Tuning a minibinder against a ChsH2 OB-fold protein

The target is a ChsH2 C-terminal OB-fold domain-containing protein from unclassified Peptococcaceae.

Target sequence: MECGKKTVPLREELWTASGDQAGLIGSGCTLCGEIFFPKKKSAFCPHCQHEGLQDATLGSRGRITTFTMVHQQPAGGFYKGPVPYAYGVVQLPDGVNVETLFTGCRPDEIRTGLEARLAIEKLYEEDDGTEVLTYKFVPTV

Starting minibinder: MSDENIVEVQIKYNGKTTYFEANSQEDDLLEALREVFRLFRRVYGVDASDIEEVTIFFNGKPIPLDPDEFRKLLEEDEDA

This is the structural model for those sequences.
């Protein structure tokens, strides 16, 4: 049993086991080859409706294709840290687009075209001290 | 790398203007706009009917967009 900090993922099955080699978990269609993130619950491909959707481990590096600076807490409450913060999209080599927060740089250093790498970080703590983790991307600045 | 297109979108709602930058590696402006709107809804949670203005630049050049077509684009984009 572990006596350290308790940690839980924001959602199950978003990334593979912890560590420096974590990767996002998505779905791939065995017929049309489309890749999706997050992983779909259905075995039916959203693109071609073939019943061949399988788990796929996605890469951990990509390129920033879209971003915005957000000066308010999001309406859905998925982020509770300081404002302003950056939110955007990283496109992975597989072609899949991942909506994400950024970390490891100042928000004003972010621009489209930068490479970014996956990081698993605390998003917030619950009242009992449990850390809730999520994926983020670290731009190469 | 190859030809990259820069799409800049300013969306005004509730008297505030938000700025988005997108990089399109496709020649399709529509897909870049859909991605911007998906982010906008994700972050701000605002109905398309509450959007006051949208200004779009493609590689620094203003793009005329019919307000009705634009509104339909915002309303069509549902999560799959």

All structures and binding effects here are computer predictions, not measurements.

On the binder, F20 in the second strand rests against the target's T68, and L39 in the first helix nestles among the target's T66, Y87, G88, V89 and E99. True or false: F20->S with L39->Y changes predicted binding very little?

Result: False; it deteriorates sharply, and no reliable complex emerges. Tyrosine may crowd the leucine's site, or serine may weaken the strand, but the two effects can't be separated. The starting design remains the running best.

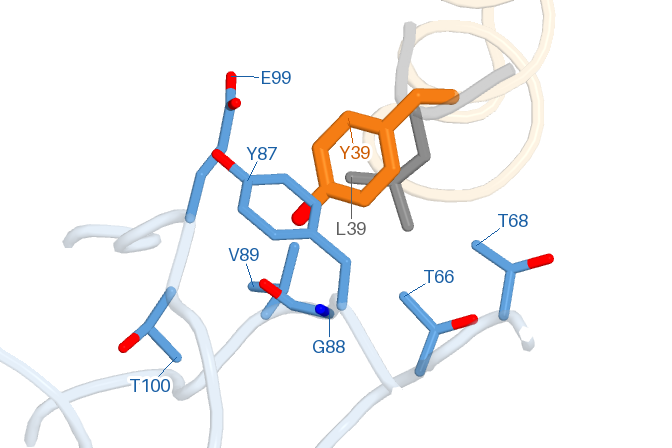
L39->Y beside the target's T66, Y87, V89 and E99, with the old side chain gray, the new one orange and target residues blue. These views use one predicted model apiece and draw its polar contacts as dashes; the text counts only contacts that most of the models share.

The binder's E35, in the first helix, hydrogen-bonds to the target's T66 and touches V89. Can you tell me whether E35->Y improves or worsens predicted binding?

Result: Neither; it looks neutral and is not kept. Tyrosine still touches T66 but hydrogen-bonds to the target's N97 instead, probably an even trade.

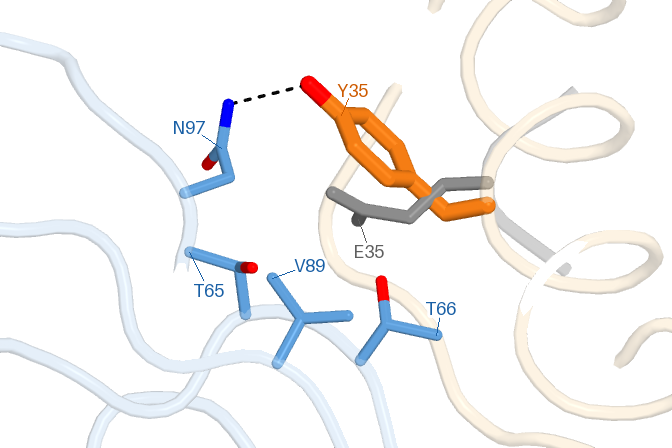
E35->Y with the target's T66, V89 and N97.

The binder's L39 sits against the target's strands around Y87 and G88. Does L39->V compromise binding?

Result: Yes, predicted binding is compromised, with no dependable pose, so leucine stays. Valine is also hydrophobic, but it is shorter and branches nearer the backbone, which suggests that reach and shape matter here.

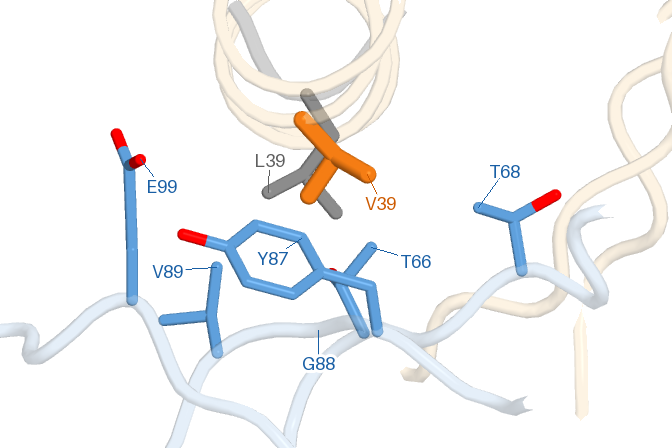
L39->V with the target's T66, Y87, G88 and V89.

The binder's N23, in the second strand, pairs backbone to backbone with the target's T65 and touches T112. Is N23->Y bad news for binding?

Result: No, good news: predicted binding rises, and this becomes the running best. Y23 pairs with the backbone of the target's F67 and also lies against that residue, while the binder's E4 picks up hydrogen bonds to T112. Since the binder's E21 was F67's earlier partner, the strand appears to have slid by two residues. Tyrosine suits strands and offers a broad ring for packing, which may favor this new alignment.

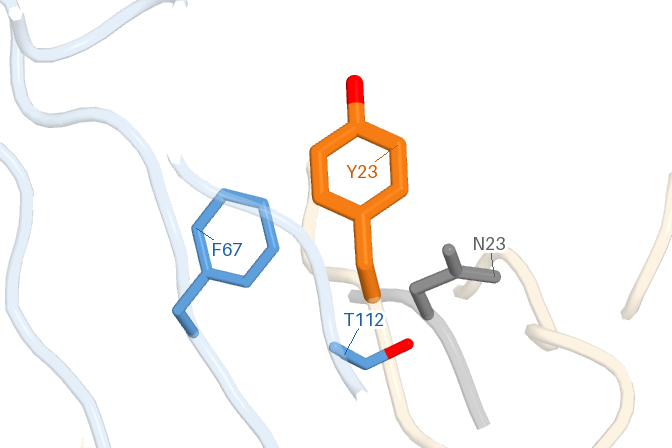
N23->Y with the target's F67 and T112, the old binder laid onto the new pose.

The binder's L39 now touches the target's F67, T68, Y87, G88 and E99. True or false: compared with the running best, L39->K changes predicted binding very little?

Result: False; it deteriorates badly, no credible pose is found, and the substitution is dropped. Lysine could in principle pair with E99, but the cost of burying a charge in place of a well-fitted leucine likely dominates.

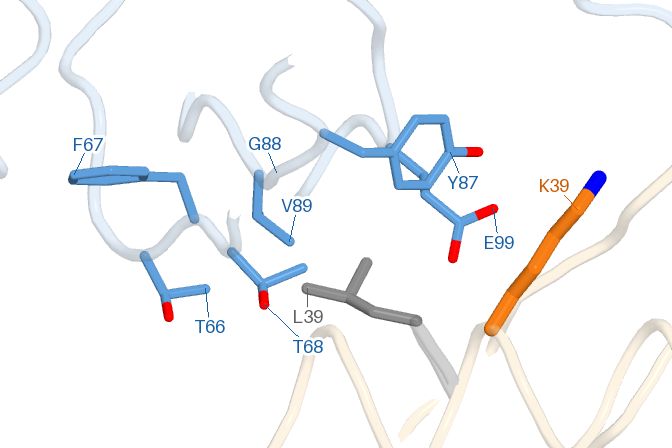
L39->K with the target's F67, T68, Y87, G88 and E99.

Near the end of the binder's first helix, V43 contacts the target's V70 and Y87, and its backbone hydrogen-bonds to A75. Does V43->Y improve or worsen binding?

Result: It worsens predicted binding greatly, leaving no convincing complex, so valine stays. The space beside V70 and Y87 probably fits a compact hydrophobic group but not a large ring.

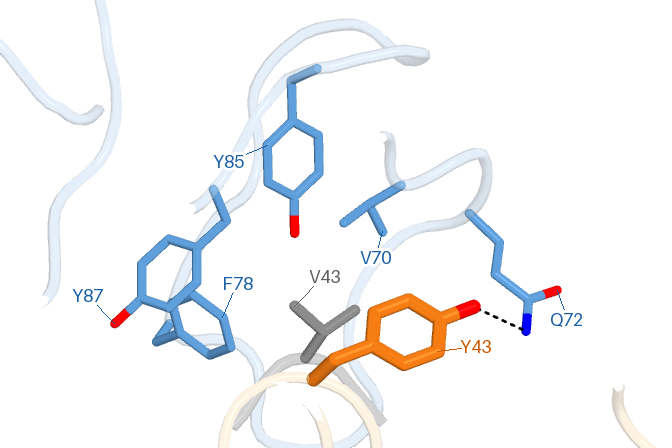
V43->Y with the target's V70, Q72, F78 and Y87.

The binder's strand residue A22 touches the target's T68, and its helix residue E35 hydrogen-bonds to T66. Can you tell if A22->N with E35->D compromises binding?

Result: Yes, predicted binding is compromised, and neither is kept. N22 hydrogen-bonds to the target's T66, T68 and F67 backbone, but the shorter D35 only grazes T66. The binder's S24 loses T66, and its E21 moves from T68 to M69 and H71. The new hydrogen bonds seem to displace existing ones, though neither substitution can be blamed alone.

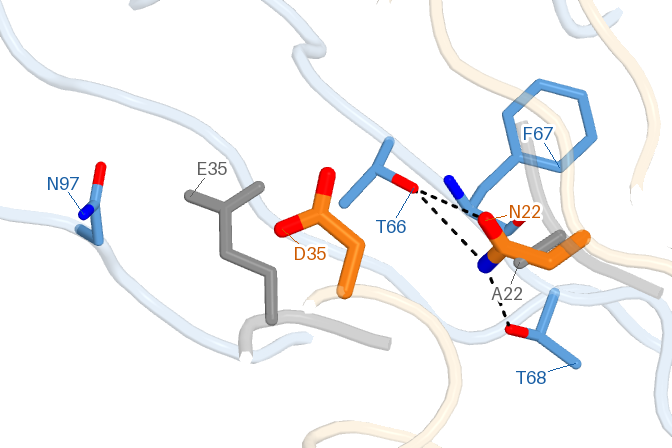
A22->N and E35->D with the target's T66, F67, T68 and N97.

G45, in the loop after the binder's first helix, only brushes the target's A75. Is G45->L bad news for binding?

Result: No, the prediction is neutral, and glycine stays. Leucine does settle against A75, but a small contact at the rim seems to add little.

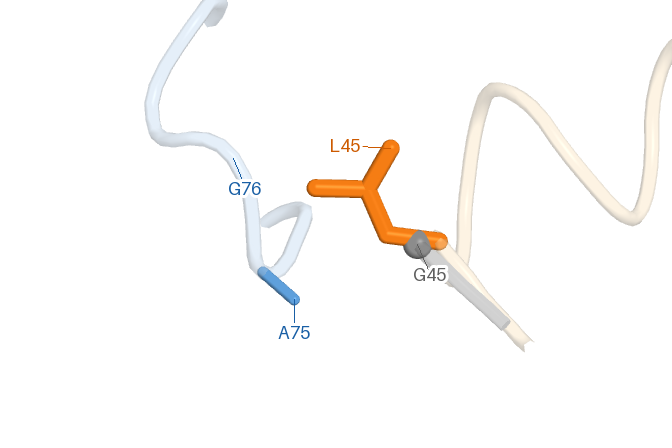
G45->L with the target's A75 and G76.

In the binder's second strand, Y23 pairs with and leans on the target's F67, while S24 hydrogen-bonds to T66. True or false: Y23->F with S24->Y changes predicted binding very little?

Result: False; it deteriorates steeply, with no trustworthy pose, and both are dropped. Phenylalanine removes only a hydroxyl, whereas tyrosine at 24 puts a bulky ring where a small serine meets the target. Crowding there is the likelier cause, though this design doesn't isolate it.

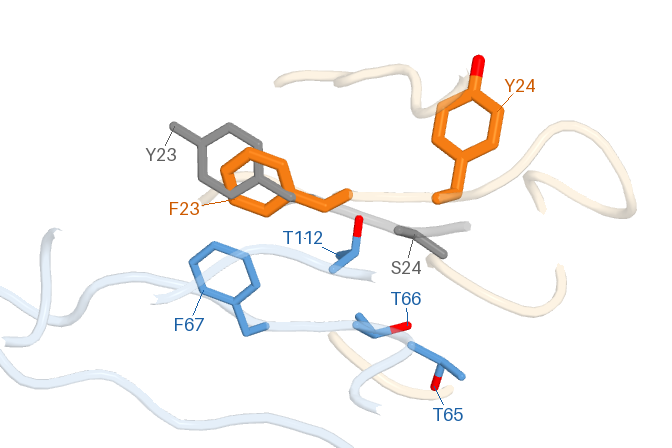
Y23->F and S24->Y with the target's T65, T66 and F67, the variant laid onto the earlier design's pose.

The binder's S24 hydrogen-bonds to the target's T66, and its L39 fills the site by Y87 and G88. Can you tell me whether S24->Q with L39->T improves or worsens binding?

Result: It worsens predicted binding by a wide margin, no reliable pose remains, and the running best stands. Threonine is shaped like valine but more polar, so it plausibly underfills the leucine's site. The longer glutamine may also be at fault.

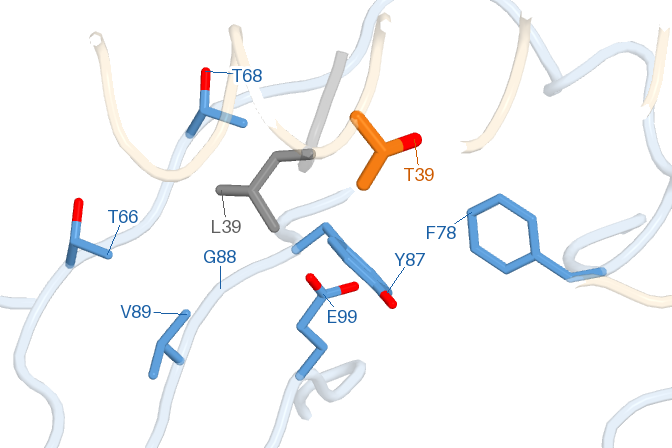
L39->T with the target's T68, Y87, G88 and E99.

D79, in the binder's second helix near the chain's end, makes no lasting contact with the target. Does D79->N compromise binding?

Result: No, predicted binding is intact but no better, so the substitution is not kept. Asparagine finds no steady partner either, so the charge here probably matters little.

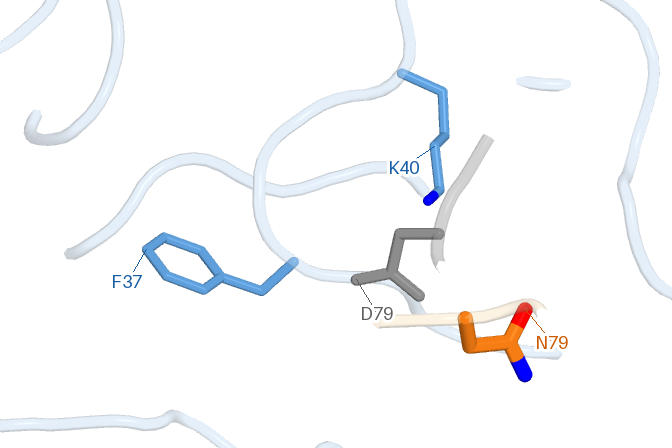
D79->N with the target's F37 and K40.

R38, in the binder's first helix, forms a salt bridge with the target's E99. Is R38->Q bad news for binding?

Result: No, it's neutral news in the prediction, and arginine stays. Glutamine still touches E99 and hydrogen-bonds to it, so an uncharged donor appears to be enough.

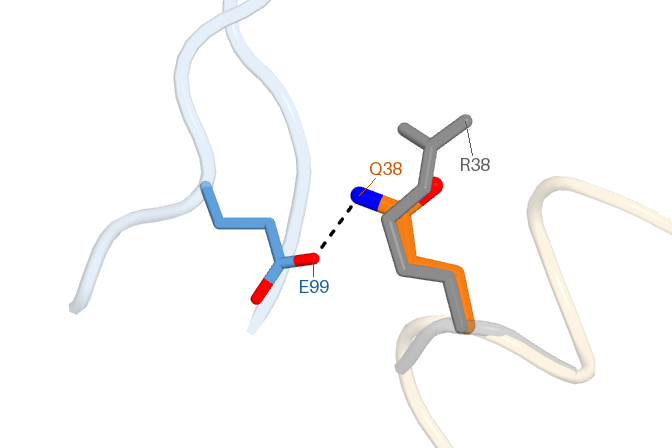
R38->Q with the target's E99.

One helical turn along, the binder's R42 lies against the target's F78 and Y87 and hydrogen-bonds to Y87. True or false: R42->L changes predicted binding very little?

Result: False; it deteriorates, and arginine stays. Leucine hardly reaches F78, Y87 or E99, and the binder's L39 loses touch with E99. These aromatic rings seem to need arginine's length and flat, hydrogen-bonding tip more than a short greasy group.

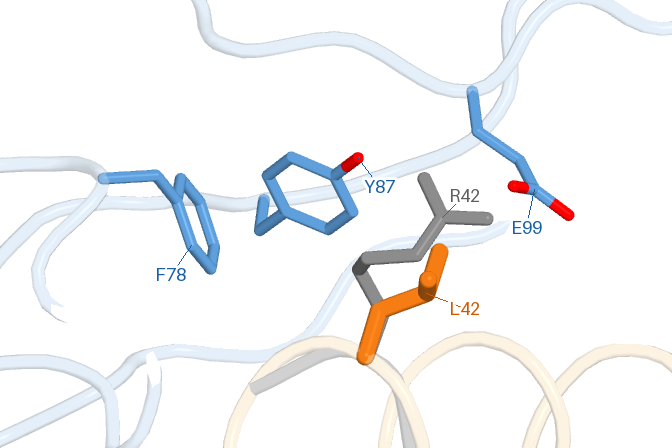
R42->L with the target's F78, Y87 and E99.

The binder's strand residue E21 hydrogen-bonds through its backbone to the target's T68, while R34, in the first helix, has no steady target contact. Does E21->V with R34->M improve or worsen binding?

Result: It improves predicted binding, and both join the running best. V21 keeps the backbone bond and M34 stays clear of the target. The binder's L39 regains contact with the target's V89, while R38 packs less against E99. Valine's preference for strands may help, but the contacts don't clearly explain the gain, and the credit can't be divided.

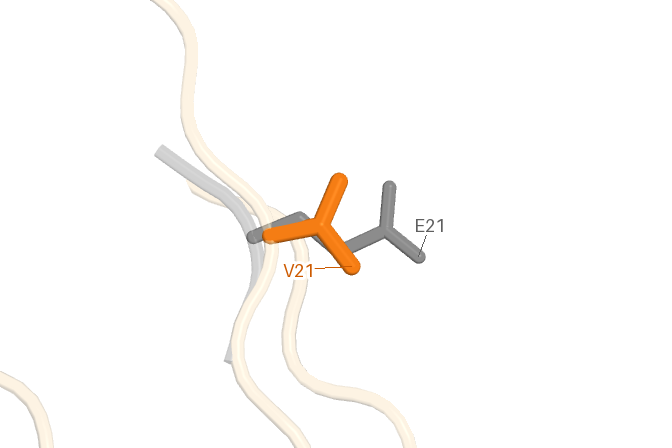
E21->V, with no target residue close enough to be drawn.

The binder's strand residue F20 now only skims the target's T68. Can you tell if F20->A compromises binding?

Result: It doesn't; it strengthens predicted binding and becomes the running best. Alanine has no steady target contact, and the binder's V43 loses its backbone bond to the target's A75, so the contacts offer no explanation. Removing a bulky, little-used ring may let the binder settle better. The earlier design with serine here is no direct comparison, since it also changed L39 and preceded the strand's shift.

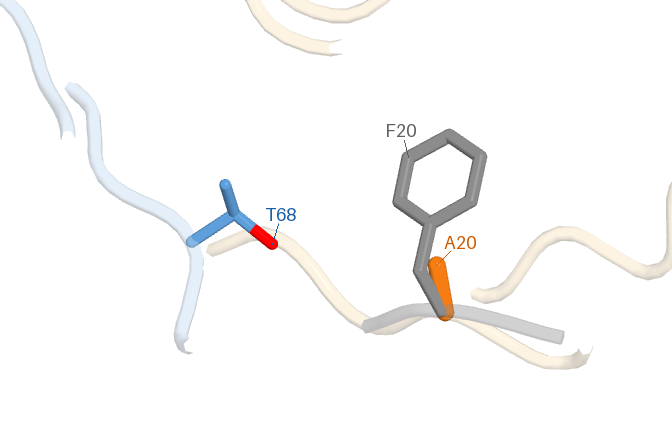
F20->A with the target's T68.

Y13, in the binder's first strand, makes glancing contact with the target's Q72. Is Y13->M bad news for binding?

Result: No, the prediction is neutral, and tyrosine stays. Methionine has no steady target contact, while the binder's L39 picks up the target's T66. The ring's light touch on Q72 seems dispensable.

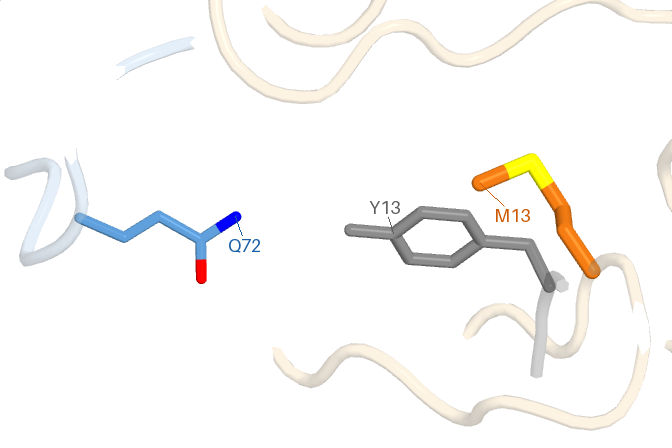
Y13->M with the target's Q72.

The best design overall carries F20->A, E21->V, N23->Y and R34->M. It is predicted to bind far better than the start, with a confidently modelled interface.

Final sequence: MSDENIVEVQIKYNGKTTYAVAYSQEDDLLEALMEVFRLFRRVYGVDASDIEEVTIFFNGKPIPLDPDEFRKLLEEDEDA

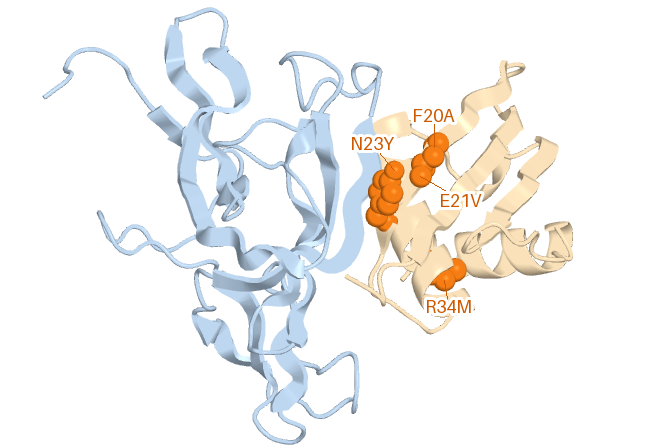
The whole final complex, with the target pale blue, the binder pale orange and the side chains that differ from the start as orange spheres.

For this target, the predictions favor a binder strand running along T65 to T68. In the final design, the binder's V21, Y23 and Q25 make backbone hydrogen bonds to the target's T68, F67 and T65, respectively. Tyrosine at 23 adds packing against F67, the small S24 hydrogen-bonds to T66, and E4 holds the target's T112. Alanine is preferred to phenylalanine at 20. Larger residues at 22 and 24 fared poorly, though only alongside other substitutions.

The predictions also favor a closely fitted helix over the target's sheet. It needs leucine at binder position 39 against Y87 and G88, a compact hydrophobic residue at 43 against V70 and Y87, and the long arginine at 42 across F78 and Y87. The binder's F40 and Y44 extend this face to the target's T68, V70 and Q72. Positions 35 and 38 are more forgiving, each accepting another side chain that can reach a hydrogen-bond partner, while the substitutions at 13, 45 and 79 make little difference. The main things to avoid are a shorter or charged residue at 39, a large ring at 43, and a short hydrophobic replacement for R42.